The target is a PIN domain-containing protein from a Micrarchaeota archaeon.

Target sequence: MYFLDTYAMIEYLRGNRKAEKIIENGDFCTSDYQLMELYYISLREQGENRAEEYFEAFAIAKVSIPERTLKNAMKMRLEFQNKGKNISYVDAIGYAYSLENGMEFVTGDAAFAGLGNVENISR

Starting minibinder sequence: SHSPELIAELRAQLIEALEEFEADGEGTFDVDLSDESEDGLLRILHHVRRLARRTGNQRLQRAFFRVHRRVFRQ

The predicted pose of the binder on its target:
Amino acid sequence: MYFLDTYAMIEYLRGNRKAEKIIENGDFCTSDYQLMELYYISLREQGENRAEEYFEAFAIAKVSIPERTLKNAMKMRLEFQNKGKNISYVDAIGYAYSLENGMEFVTGDAAFAGLGNVENISR
Amino acid sequence: SHSPELIAELRAQLIEALEEFEADGEGTFDVDLSDESEDGLLRILHHVRRLARRTGNQRLQRAFFRVHRRVFRQ
């Protein structure tokens, strides 16, 4: 099962073939934190009507993030920072949830390169 | 607008997913299948979205995204 970060959803909407295979052939989820970022980016780039459409589409796959996961995500973010890797709060949440639930974290961020629980979709 | 051939193909994909959902015992669906127009397709697509969100059914979710891409992207 896959957890989609915001970049994965954006790349799907841009026609990235790897993202298309994951979303159209795989089982996936995401969270309100990623959906919030998707809405903002879509609103900025394509306007309210498109932002509403994309949010409602991906909200189909929404899961709730436990409070413990939020705290663990911030500990992991600090660990990444101590290794010289700066990841966003939202990426840390998605990564932590993915680890805790045995999911593949789908991202394009090089900070996650080489991690076993990560499906990289960068070009 | 989309060609009648594309509309029919996409309708068939959604109907197949709904019939499989019902056959698997995960629930029922209640949407008008008689309108073969693009508006009819969009009503079925919207019903699949609501049903997938309510149930968490991954087959309906995949069918939704496959058809949504063909309808809303160039």

All structures and binding outcomes described here are computed predictions, not experimental measurements.

## Mutant 1: Arg53 to Thr, Phe72 to Tyr

Binder Arg53 lies against target Ala59 and Ile60, near the like-charged Lys62, while binder Phe72 rests on target Glu53. Changing them to Thr and Tyr is predicted to diminish binding. Thr53 only grazes Ile60, whereas Tyr72 keeps Glu53 and adds a backbone hydrogen bond to target Arg50. Lost packing at 53 is a plausible cause, though this pair alone cannot show it.

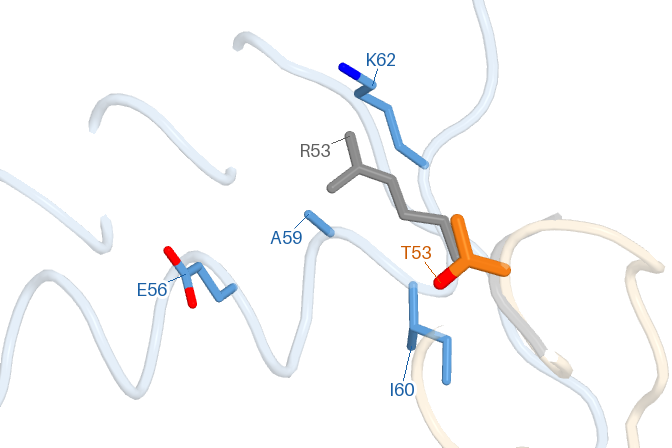
Arg53 to Thr, with the old side chain gray, the new one orange, and target Glu56, Ala59, Ile60 and Lys62 blue. Only one of the repeated predictions is pictured each time, with dashes for its possible hydrogen bonds; the text counts only contacts that most of the models share.

## Mutant 2: Gln58 to Arg, Phe65 to Val

In the binder's third helix, Gln58 touches target Asp27 and hydrogen-bonds to the Phe28 backbone. Binder Phe65 sits in a hydrophobic patch of target Tyr12, Ile23, Phe28, Ala57, Phe58 and Ile60. With Arg and Val in their places, predicted binding diminishes sharply. Arg58 touches target Met1 and Asp27 without the hydrogen bond, and Val65 reaches only the patch's three aromatic residues. Either edit, or their combination, could be responsible.

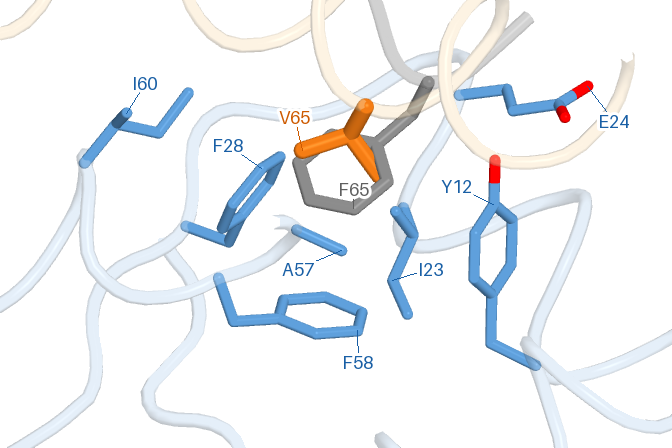
Phe65 to Val, among target Tyr12, Ile23, Phe28, Ala57, Phe58 and Ile60.

## Mutant 3: Arg53 to Val

Val replaces Arg53, which reaches from the binder's second helix to target Ala59 and Ile60. This single edit is predicted to diminish binding. Val53 retains only Ile60, suggesting that arginine's reach is worth more than relief from any repulsion by target Lys62.

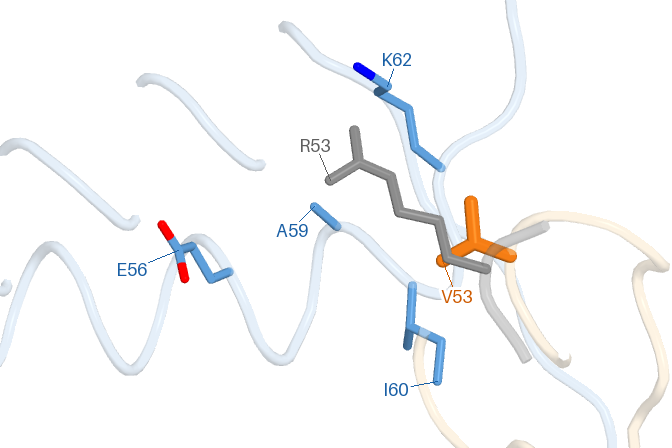
Arg53 to Val, beside target Ala59, Ile60 and Lys62.

## Mutant 4: Gln58 to Met

Binder Gln58, which contacts target Asp27 and the Phe28 backbone, becomes Met. Predicted binding is essentially unchanged, so the edit is not kept. Met cannot make glutamine's hydrogen bond, but its packing against target Met1 and Asp27 may compensate.

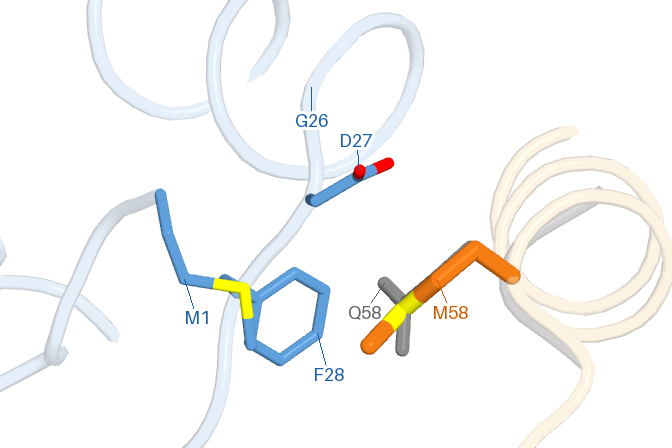
Gln58 to Met, near target Met1, Gly26, Asp27 and Phe28.

## Mutant 5: Phe65 to Val

Binder Phe65, in the target's hydrophobic patch, now changes to Val on its own. Binding is predicted to stay about the same. Val65 still touches target Tyr12, Phe28 and Phe58, and binder Arg69 gains contacts with Tyr12, perhaps offsetting the missing ring. The large loss in mutant 2 therefore seems to require Arg58, alone or together with Val65.

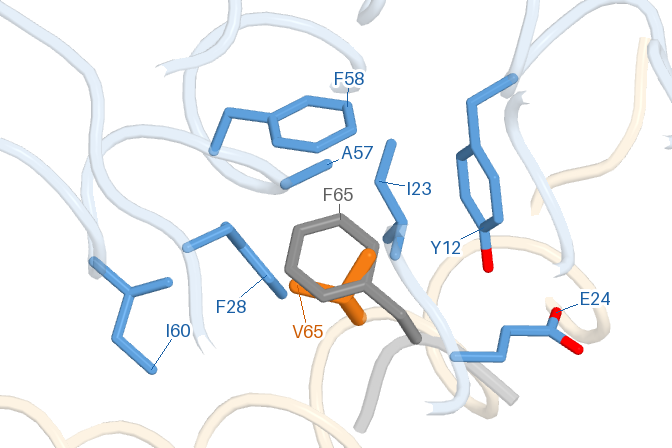
Phe65 to Val, facing target Tyr12, Phe28, Phe58 and their neighbors.

## Mutant 6: Arg62 to Met, Phe72 to Trp

Binder Arg62 lies along target Glu24, Asn25 and Gly26 and forms a salt bridge with Asp27; binder Phe72 touches target Glu53. Substituting Met and Trp is predicted to diminish binding greatly. The binder can no longer be placed reliably, so its new contacts are unknown. The lost charge and the bulkier ring are both possible causes.

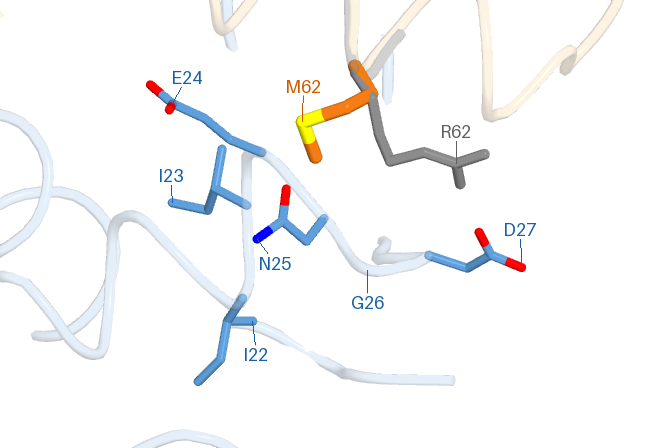
Arg62 to Met, overlaid on the earlier pose beside target Glu24, Asn25, Gly26 and Asp27.

## Mutant 7: Arg53 to Trp

Trp takes the place of binder Arg53 over target Ala59 and Ile60. Predicted binding diminishes steeply, and no trustworthy arrangement of the complex emerges. Since both small Val and large Trp fare poorly, this site may prefer a long, flexible, charged side chain.

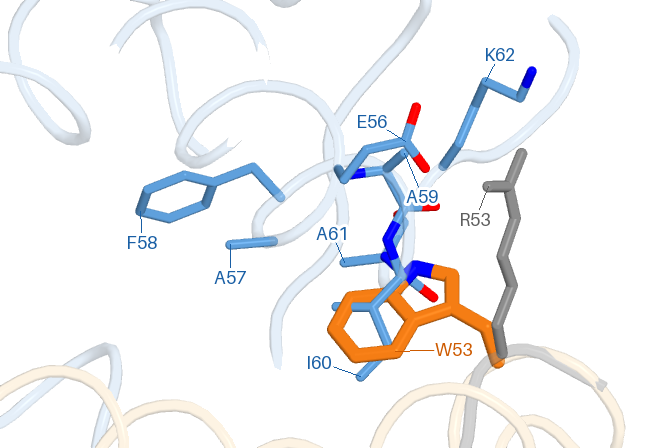
Arg53 to Trp, overlaid on the earlier pose along target Glu56 through Lys62.

## Mutant 8: Phe72 to Tyr

Binder Phe72, resting on target Glu53, gains a hydroxyl by becoming Tyr. The edit leaves predicted binding about level, and the starting sequence remains the best design so far. Tyr72 keeps Glu53 and adds the backbone hydrogen bond to target Arg50, to no evident benefit. This points to Thr53 as the liability in mutant 1.

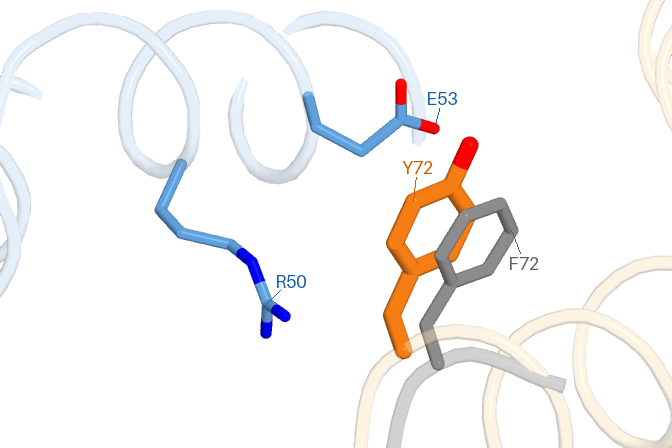
Phe72 to Tyr, next to target Arg50 and Glu53.

## Mutant 9: Arg73 to Ala

Arg73, in the binder's tail, forms a salt bridge with target Glu20, touches Leu13 and hydrogen-bonds to the Tyr12 backbone. Trimming it to Ala is predicted to boost binding, giving a new best design so far.

Ala73 merely brushes Leu13. Elsewhere, binder His46, Arg49 and His68 gain contacts with target Glu53, Glu56 and Tyr54, respectively, while binder Gln58 and Gln61 lose their hydrogen bonds to target Phe28. The local contacts do not explain the gain; removing arginine may let the binder settle differently.

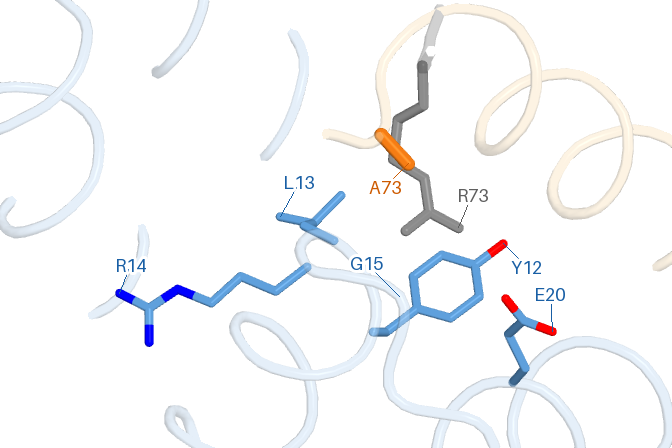
Arg73 to Ala, near target Tyr12, Leu13 and Glu20.

## Mutant 10: His68 to Phe

With Ala73 in place, binder His68 hydrogen-bonds to target Glu53 and lies against it, Tyr54 and Ala57. Phe at this third-helix position is predicted to boost binding and is carried forward. It gives up the hydrogen bond but keeps all three neighbors and reaches target Leu13. A nonpolar ring probably suits these largely hydrophobic surroundings better.

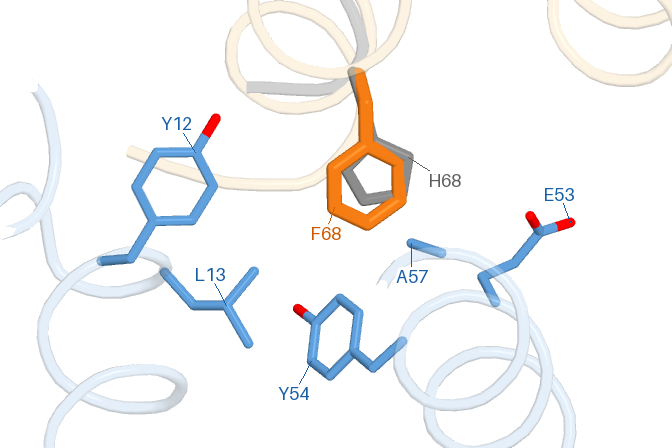
His68 to Phe, among target Tyr12, Leu13, Glu53, Tyr54 and Ala57.

## Mutant 11: Gln58 to Met

In the best design so far, Gln58 only skims target Gly26 and Asp27. Changing it to Met is predicted to diminish binding markedly. Met58 touches target Met1 and Asp27, just as in the neutral mutant 4. Here, however, binder His46 and Arg49 lose their polar links to target Glu53, with Arg49 switching its salt bridge to target Glu56. The cost may lie in that distant rearrangement.

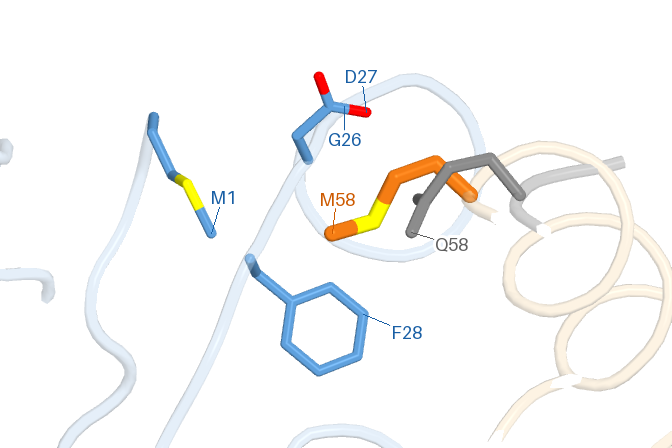
Gln58 to Met, alongside target Met1, Gly26, Asp27 and Phe28.

## Mutant 12: Gln61 to Arg

Binder Gln61, now touching only target Ile60, becomes Arg. Predicted binding hardly moves, and the edit is not retained. Arg61 hydrogen-bonds to the backbones of target Gly26 and Phe28 and lies against Gly26, Ile60 and Ala61. Binder Arg66 meanwhile loses a hydrogen bond to target Glu24, which may cancel the benefit.

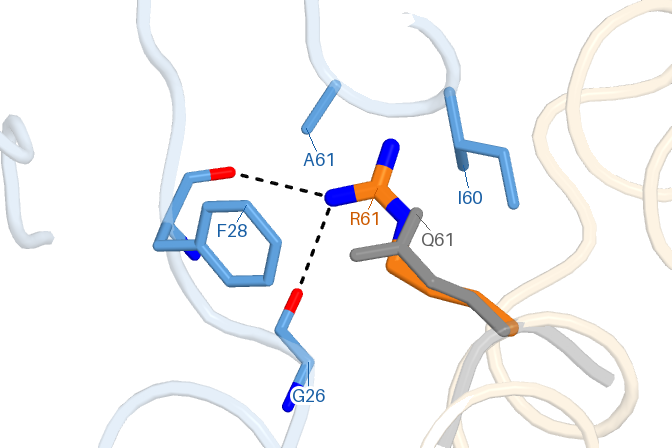
Gln61 to Arg, with target Gly26, Phe28, Ile60 and Ala61.

## Mutant 13: Arg49 to Asn, Arg53 to Gln

Binder Arg49 and Arg53 now form salt bridges with target Glu53 and Glu56, respectively, and both touch Ile60. Replacing them with Asn and Gln strongly diminishes predicted binding and leaves the binder's position uncertain. Shorter, neutral side chains presumably match this acidic stretch poorly, though the two effects cannot be separated.

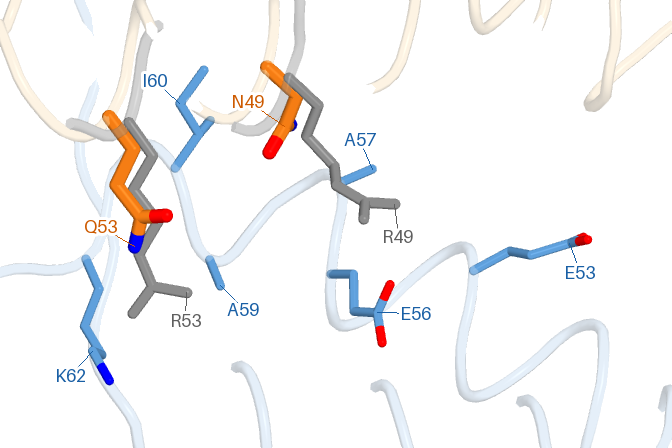
Arg49 to Asn and Arg53 to Gln, opposite target Glu53, Glu56 and Ile60.

## Mutant 14: Gln58 to Met, Gln61 to Arg

Binder Gln58, skimming target Gly26 and Asp27, becomes Met, while binder Gln61, on target Ile60, becomes Arg. Together the edits are predicted to boost binding, and both join the best design so far.

Arg61 makes the same contacts as in mutant 12, but Met58 now rests on target Gly26 instead of Met1 and Asp27. Binder Phe65 also regains target Ile60. Neither edit helps alone, so Arg61's backbone hydrogen bonds may hold the helix where Met58 fits.

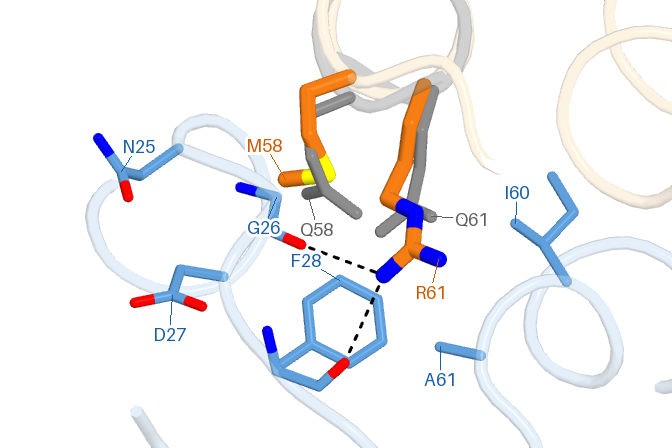
Gln58 to Met and Gln61 to Arg, near target Gly26, Asp27, Phe28 and Ile60.

## Mutant 15: Met58 to Arg

Binder Met58, lying on target Gly26, changes to Arg. The edit is predicted to diminish binding. Arg58 gains a salt bridge with target Asp27, but binder His46 loses packing with target Glu53, and binder Arg69 loses a hydrogen bond to target Tyr12. The new charge pair apparently does not repay these losses.

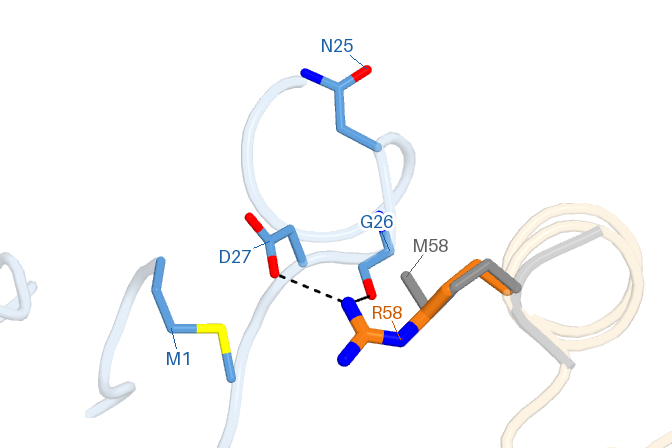
Met58 to Arg, beside target Met1, Asn25, Gly26 and Asp27.

## Mutant 16: Arg49 to Lys, Phe65 to Leu

Binder Arg49 touches target Glu56 and Ile60, and binder Phe65 spans the hydrophobic patch. Exchanging them for Lys and Leu diminishes predicted binding. Both positions keep their other partners but lose Ile60. Reduced cover of that residue is a likely reason, although neither edit is isolated.

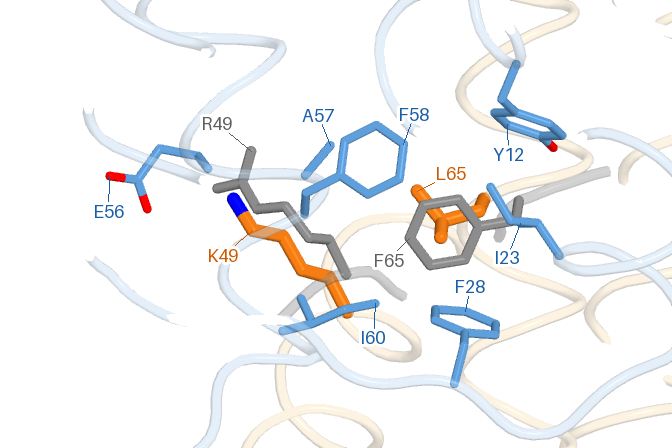
Arg49 to Lys and Phe65 to Leu, with target Tyr12, Phe28, Glu56 and Ile60.

## Mutant 17: Phe65 to Ala

Binder Phe65, against target Tyr12, Phe28, Phe58 and the rest of the patch, is cut back to Ala. Binding is predicted to diminish severely, with no dependable placement of the binder. Val is tolerated in the starting design, so some hydrophobic bulk may suffice where a methyl group does not, though the designs also differ elsewhere.

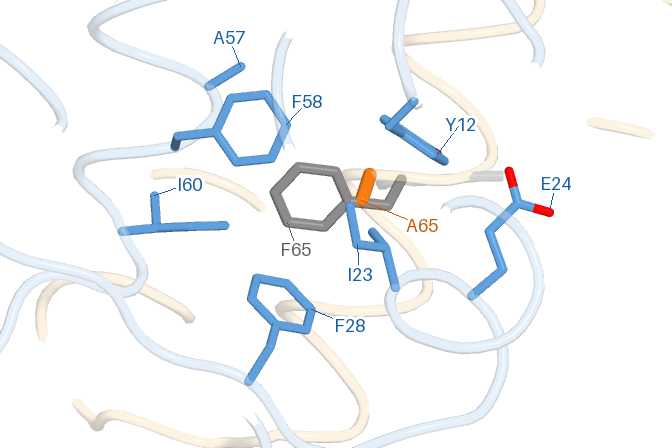
Phe65 to Ala, amid target Tyr12, Ile23, Phe28, Phe58 and Ile60.

## Mutant 18: Arg53 to Ile, Phe64 to Val

Binder Arg53 pairs with target Glu56 and touches Ala59 and Ile60, while binder Phe64 covers target Ala57 and Ile60. Introducing Ile and Val is predicted to diminish binding greatly. Ile53 keeps only Ile60, and Val64 makes no lasting contact with the target. The lost salt bridge and lost packing may both contribute.

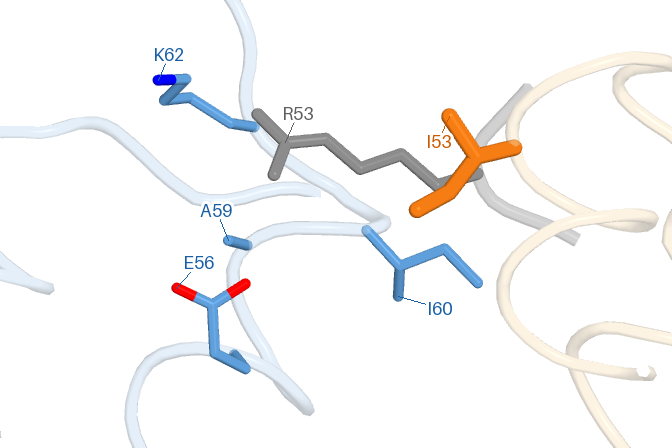
Arg53 to Ile, next to target Glu56, Ala59, Ile60 and Lys62.

## What the target wants

The best design overall is mutant 14, carrying Gln58 to Met, Gln61 to Arg, His68 to Phe and Arg73 to Ala. Together these edits are predicted to boost binding greatly over the start, and the interface is modelled with confidence.

Final sequence: SHSPELIAELRAQLIEALEEFEADGEGTFDVDLSDESEDGLLRILHHVRRLARRTGNMRLRRAFFRVFRRVFAQ

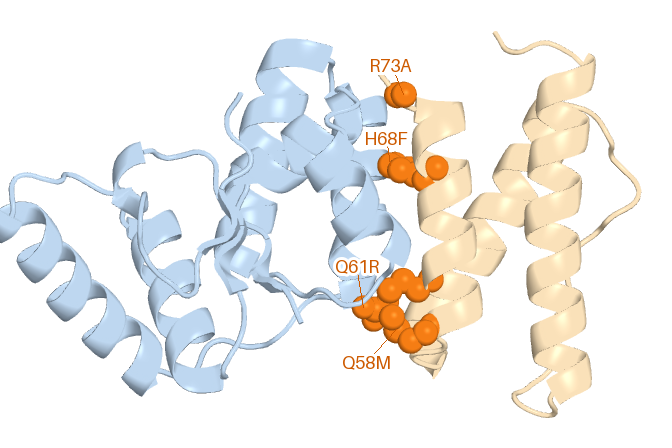
The final complex, with the target pale blue, the binder pale orange and the side chains that differ from the start as orange spheres.

The predictions favor a hydrophobic face on the binder's third helix. Phe65 occupies the patch around target Tyr12, Phe28 and Phe58, Phe64 covers target Ala57 and Ile60, and Phe68 is preferred to His beside target Tyr54. Binder position 72 accepts Phe or Tyr. On the second helix, they favor long, positive Arg49 and Arg53 across target Glu56 and Ile60. Near the target's Gly26 to Phe28 loop, they favor binder Met58 and Arg61 as a pair, one packing and the other hydrogen-bonding to backbone. In the binder's tail, small Ala73 is preferred to Arg.

The predictions argue against neutralizing both second-helix arginines, placing a β-branched residue or Trp at binder position 53, shrinking 65 to Ala, or putting Arg at 58. Replacing binder Arg62 or Phe64 also looks risky, although that evidence comes only from paired edits. An extra salt bridge or hydrogen bond does not by itself boost predicted binding here, so each edit is best judged within the design that carries it.